Designing a minibinder against TonB

The target is the energy transducer TonB from Capnocytophaga.

Target sequence: MKKLLLILLFAITYYNTYSQTDTLFYANVEEKPRFVECKEVAKTQEIQCFKEQMDKIVREYIKSITSQGTCGFIQGRVNVSFCINPDGTTKVLQMKSTDKDWEAVTQSIIESLPPFIPAKQNGKPVVVKMLWPIRFELF

Starting binder sequence: EVYTYFANEKEDPDTGDKILELEEDGKVTLALRYDKDNDIVTIYEFDDDGDYESYTYKYDDFDDIDEDWEELIDLLDLIVN

Co-folded model of the target and the binder:
């Protein structure tokens, strides 16, 4: 009885200690998160590679949803805040947009991103917060 | 076409001010600093040489400024709320 109680108390304490993870801004993290496609890119090119891959993914997603006979052209802006987790997954934190229809599209894009190579700080995977302003121009 | 630009959120470690920097081609072209204690926004426009012009507003008055800052206002609202 007392040994089981001590083990449970130790586990609860240990759990609480590890539940707090620092969130860093992209600009401040030592090792920035990367798409797998950018794994071997030099540090001087990593931001450009990140942007190019993100632009490609967004463009391909928009093409796929508009190929079903969408009529007209729609313009809009979405500002999205999301995090990249230590396991490489992404989660939307906040969005603000000129049109709510673009919010749903943006949420789907961000949460369907392929797993990242996570950011590291002091050799440890960390959560990184990203801001991603997107302008949609469909013609 | 889809256009994105790189936006960096930072925080001044001495003051706690929120900083946003917008990059184009690896260079910061626009930045803002939000001073929460005084409710002041300072906007910086950078030229190709790294020189800048700056403009300071009360955050409550920010909506009365030039429409050219609308995207920056929207980004600021995202990080201060």
């Amino acid at each position: 009885m007392k040994k089981l109680l001590l083990i449970l108390l130790f586990a609860i304490t240990y759990y609480n200690t590890y539940s707090q993870t620092d969130t860093l801004f992209y600009a401040n993290v030592e090792e920035k998160p990367r798409f797998v496609e950018c794994k071997e890119v030099a540090k001087t090119q990593e931001i450009q590679c990140f942007k190019e891959q993100m632009d490609k993914i967004v463009r391909e997603y928009i093409k796929s949803i508009t190929s079903q006979g969408t009529c007209g052209f729609i313009q809009g802006r979405v500002n999205v805040s999301f995090c990249i987790n230590p396991d490489g997954t992404t989660k939307v934190l906040q969005m603000k947009s000129t049109d709510k229809d673009w919010e749903a599209v943006t949420q789907s894009i961000i949460e369907s991103l392929p797993p990242f190579i996570p950011a590291k700080q002091n050799g440890k995977p960390v959560v990184v917060k990203m801001l991603w302003p997107i302008r949609f121009e469909l013609f | 076409e889809v256009y994105t630009y790189f936006a960096n959120e930072k925080e001044d470690p001495d003051t706690g001010d929120k900083i946003l920097e917008l990059e184009e081609d690896g260079k910061v072209t626009l930045a803002l600093r939000y001073d929460k204690d005084n409710d002041i926004v300072t906007i910086y426009e950078f030229d190709d040489d790294g020189d800048y012009e700056s403009y300071t507003y009360k955050y409550d008055d920010f909506d009365d400024i030039d429409e050219d800052w609308e995207e920056l206002i929207d980004l600021l609202d995202l990080i201060v709320n």

All structures, and all verdicts on whether a change helps, hurts or preserves binding, are computed rather than measured.

1. With D74I, the binder is predicted to hold the target less firmly. D74, on the binder's helix, forms a salt bridge with target R77, which isoleucine cannot do. That loss is a plausible cause, but the variant cannot be placed reliably, so its contacts are unknown. The starting design remains the incumbent.

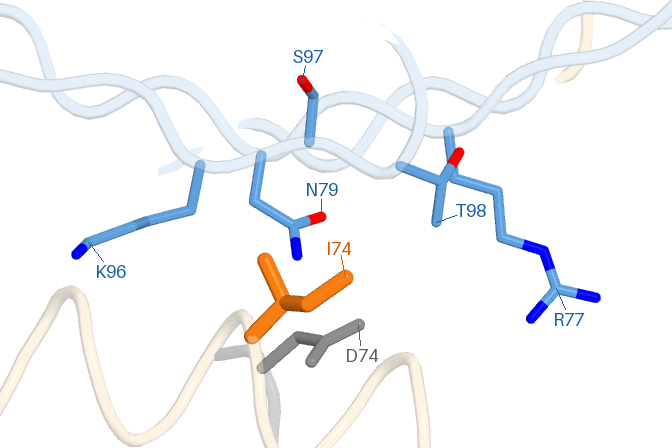
D74I near target R77, N79 and K96, with the old side chain gray, the new one orange and target residues blue. Dashes in these pictures mark polar contacts in a single prediction; a bond that most other predictions lack is treated as absent in the text.

2. Should E70D be adopted, the target is expected to be held about equally tightly. The shorter acid only grazes target R77, where glutamate makes a salt bridge, so this particular bridge seems dispensable. The substitution is not kept.

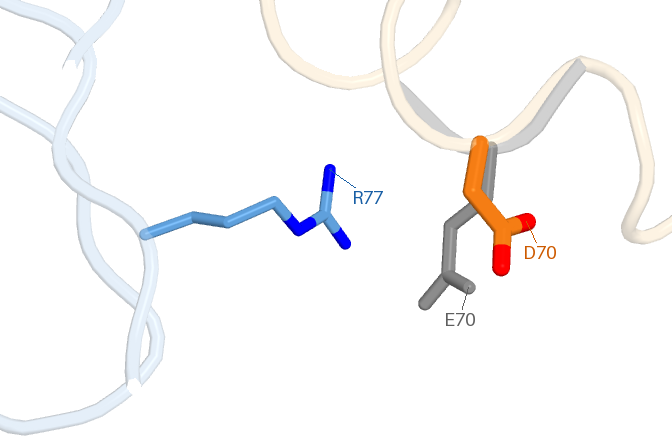
E70D beside target R77.

3. L20I, in the binder's second strand, favors predicted binding. Leucine hardly reaches target L131, whereas the differently branched isoleucine rests against it. This nonpolar contact may outweigh losses elsewhere, including the contact of binder D77 with target K96. The variant becomes the incumbent.

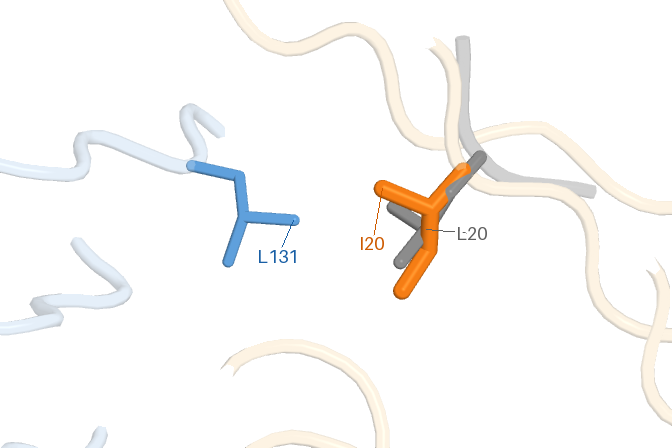
L20I beside target L131.

4. With E1S, the modelled binder holds the target more firmly, and the substitution is carried forward. Both residues make the same backbone hydrogen bond with target E137. Nearby, binder T4 gains target M54 while binder Y3 loses target R135 and E137, so the contacts offer no clear explanation.

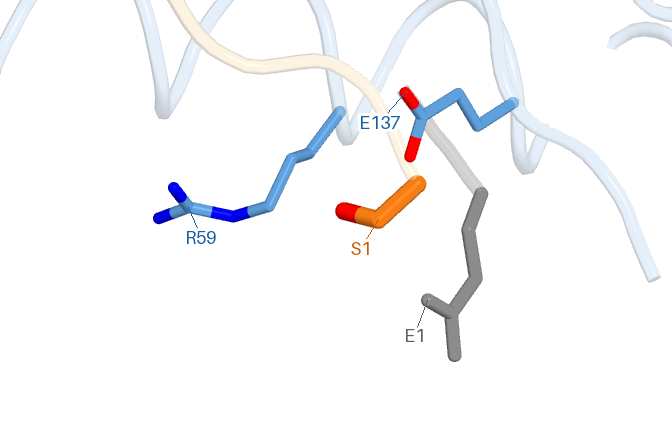
E1S with target R59 and E137.

5. Should E9M, K10L and D74A be adopted, the target is predicted to be held far more weakly. Binder M9 and L10 still meet target F25 and A27 respectively, but the salt bridges from E9 to target K129 and from D74 to target R77 disappear. Losing those charge pairs probably hurts, though no substitution is isolated. The incumbent stays.

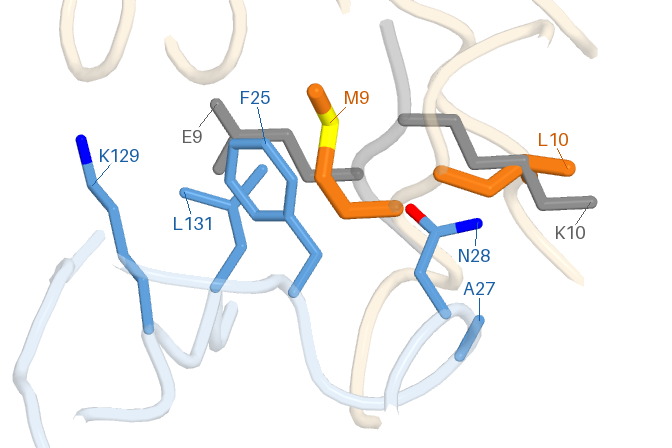
E9M and K10L with target F25, A27, K129 and L131.

6. S1D, Y5W and E71A together disfavor computed binding and are dropped. Binder D1 adds a salt bridge to target R59, and W5 lies against target P133 as tyrosine does. However, A71 gives up the glutamate's contact with P133 and its bridge to target R135, which may cost more than the new bridge returns.

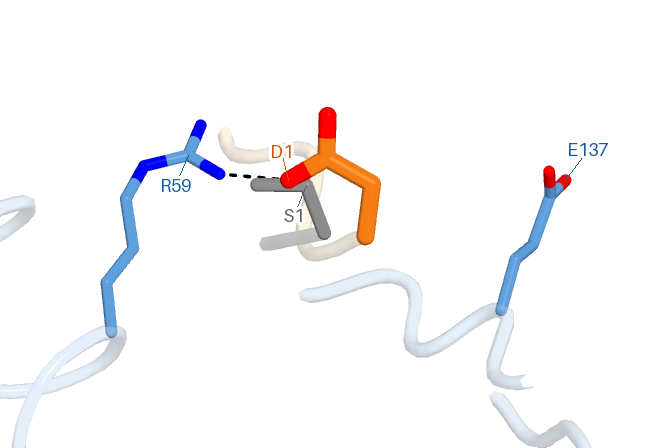
S1D with target R59 and E137.

7. With L75F, the binder is predicted to hold the target far less firmly, so the incumbent stands. The ring keeps leucine's contacts with target N79, L131 and P133 and adds W132. Meanwhile binder T4 loses target W132 and M54, and binder V2 loses target F136. In this background, the larger side chain may compete with the binder's N-terminal loop.

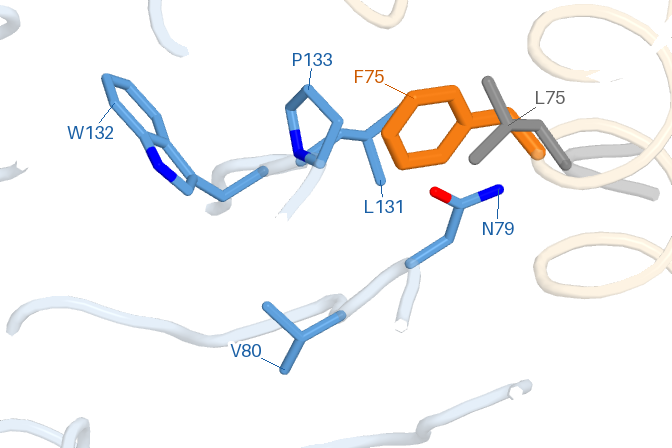
L75F among target N79, L131, W132 and P133.

8. Should S1M, T4S and K10A be adopted, the expected hold on the target is far weaker. Binder S4 keeps a hydrogen bond to target D55 but loses threonine's wider engagement with D55 and M54, and A10 scarcely reaches target A27. The pose shifts, and binder F6 leaves target W132. Blame cannot be divided among the three, and none is kept.

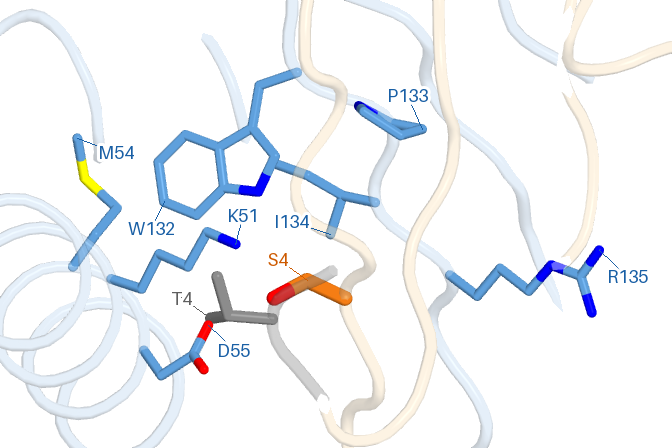
T4S with target M54, D55, W132 and I134.

9. L78Y, in the binder's helix, strongly disfavors predicted binding and is discarded. Leucine nestles against target N79, V80, Q94 and M95. Tyrosine gains hydrogen bonds to target S81 and Q94 but loses V80 and M95, suggesting that new polar contacts cannot replace a close aliphatic fit.

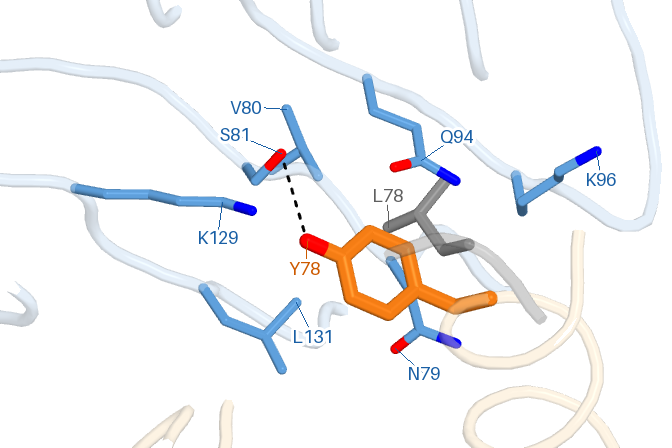
L78Y among target N79, V80, S81 and Q94.

10. With E9Q, K10M and L75P, the modelled binder holds the target far less firmly. Binder Q9 loses the salt bridge to target K129, M10 still meets target A27, and P75 retains target N79 but loses L131 and P133. Proline also tends to disrupt helices, so several causes are plausible. The incumbent is unchanged.

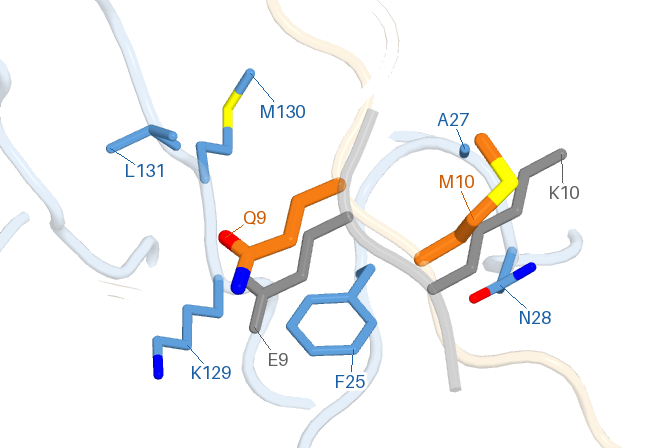
E9Q and K10M with target F25, A27 and K129.

11. Should T4S, E71I and L75F be adopted, the target is predicted to be held far more tightly, and all three enter the incumbent. In a shifted pose, binder I71 trades the salt bridge with target R135 for contact with target R77 and a backbone hydrogen bond to N79. Binder F75 reaches target W132, which S4 now leaves. Since L75F alone hurts in step 7, the effect depends on context: perhaps the smaller serine and the nonpolar isoleucine let the ring settle.

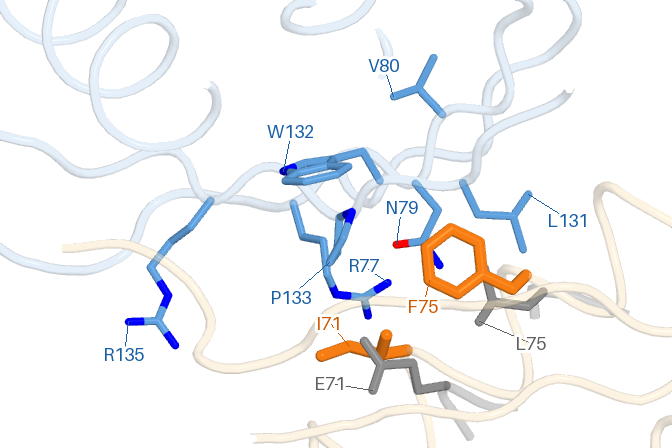
L75F and E71I with target R77, N79, W132, P133 and R135.

12. E67K, at the edge of the binding region, strongly disfavors computed binding and is rejected. Glutamate only brushes target R135, and lysine finds no lasting partner, so direct contacts explain little. A positive charge may be unwelcome near the target's arginines, and the contacts of the binder's N-terminal loop also rearrange.

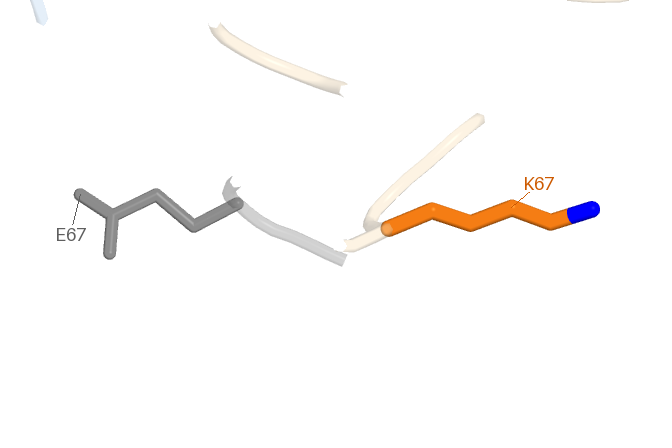
E67K, with the old binder laid onto the new pose.

13. With F6G, the binder is expected to hold the target far less firmly. The phenylalanine ring sits among target Y26, I47, F50, K51 and W132, while glycine only skims K51. Emptying this largely hydrophobic site is the likely cause, and glycine may also loosen the binder's strand. F6 stays.

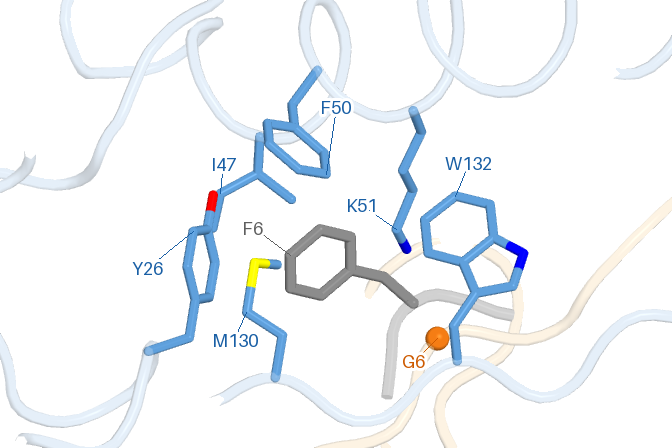
F6G among target Y26, I47, F50, K51 and W132.

14. Should S1M, V2I and L78I be adopted, the predicted hold on the target is weaker. Binder M1 loses serine's side-chain hydrogen bonds to target R135 and E137, and I78 loses target N79 and V80. Binder I2 gains target M54, V58 and W132, apparently without making up the difference. Their separate effects are unknown, and the set is dropped.

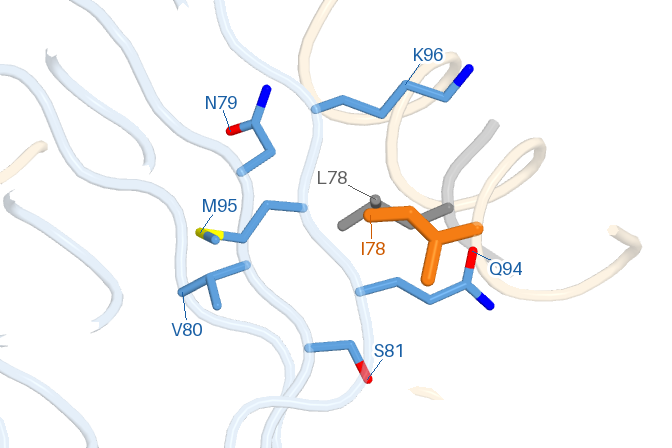
L78I among target N79, V80, Q94, M95 and K96.

15. S4Y, in the binder's N-terminal loop, disfavors modelled binding and is not kept. Serine hardly meets target K51, while tyrosine gains a backbone hydrogen bond to it. However, binder Y3 loses its own bond to K51 and binder S1 loses a backbone bond to target E137, so the bulk may disturb the loop.

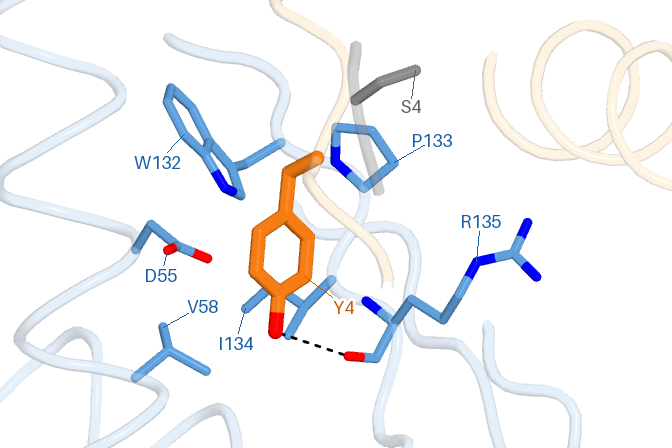
S4Y near target D55, V58 and W132, with the old binder laid onto the new pose.

16. With S1G, E11D and L78G, the binder is predicted to hold the target far less firmly. Binder D11 gains closer contact with target F25, but G1 loses serine's side-chain hydrogen bonds, G78 vacates the patch around target V80 and M95, and the pose shifts. The missing leucine is a reasonable suspect, though it is not tested alone. The incumbent stays.

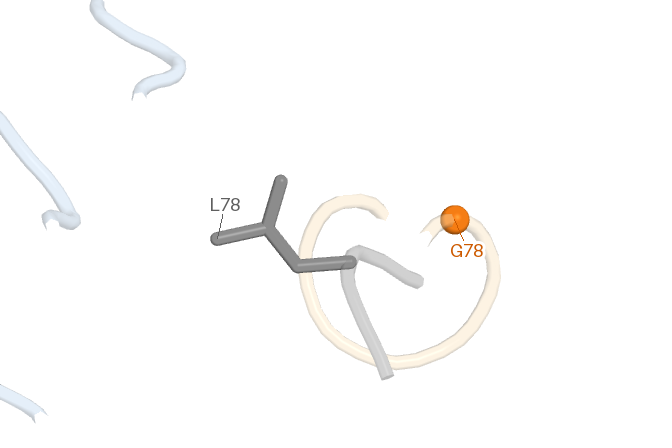
L78G, with the old binder laid onto the new pose.

17. Should the reversion F75L be adopted, the target is expected to be held more weakly. Leucine keeps target N79 and L131 but loses W132 and P133, and binder I71 loses target R77 and its bond to N79. This isolates a benefit of phenylalanine alongside S4 and I71, the opposite of step 7, and F75 is retained.

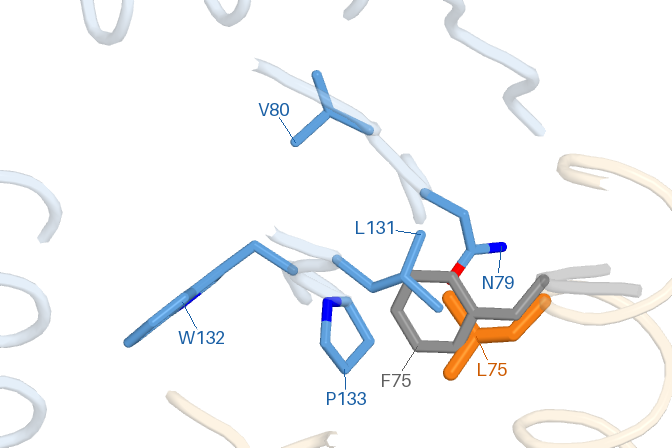
F75L among target N79, L131, W132 and P133.

18. E9I, in the binder's first strand, strongly disfavors predicted binding and is rejected. Isoleucine preserves contact with target F25 and L131 and adds a backbone hydrogen bond to target N28, but the salt bridge to target K129 goes and the pose shifts. The charge probably matters, consistent with steps 5 and 10.

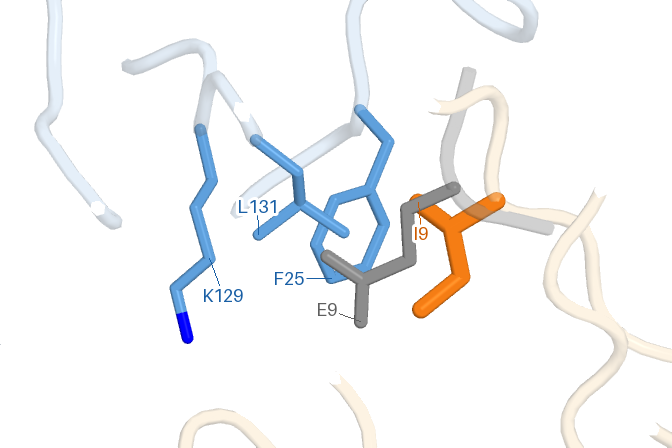
E9I with target F25, K129 and L131.

The best design carries E1S, T4S, L20I, E71I and L75F. It is predicted to bind far better than the starting design, and its interface is modelled with confidence.

Final binder sequence: SVYSYFANEKEDPDTGDKIIELEEDGKVTLALRYDKDNDIVTIYEFDDDGDYESYTYKYDDFDDIDEDWEILIDFLDLIVN

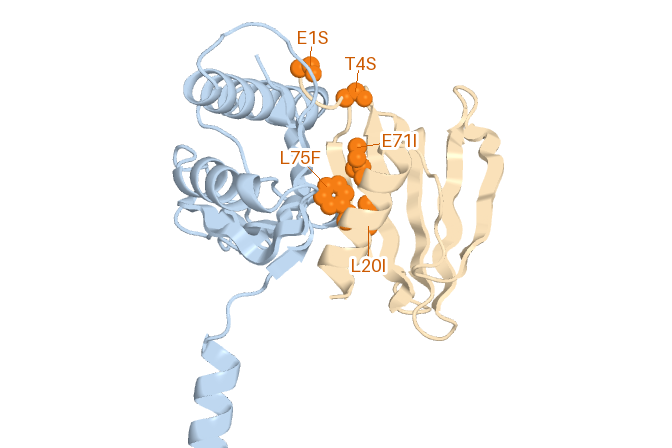
The final complex, with the target pale blue, the binder pale orange and side chains that differ from the start as orange spheres.

Against TonB, the predictions favor hydrophobic anchors bordered by acids. On the binder, that means an aromatic ring at position 6 for the site around target Y26, F50 and W132, and leucine at 78 against target V80 and M95. Phenylalanine at 75 is favored when accompanied by serine at 4 and isoleucine at 71. Acids suit position 9, facing target K129, and position 74, facing target R77 and K96. Serine at 1 and isoleucine at 20 also help, while position 70 tolerates a shorter acid.

The predictions argue against removing the acids at 9 or 74, placing lysine at 67, stripping anchors to glycine, or putting tyrosine at 4 or 78. Extra contacts alone do not guarantee better computed binding, and a side chain that is disfavored by itself can become useful once its neighbors change.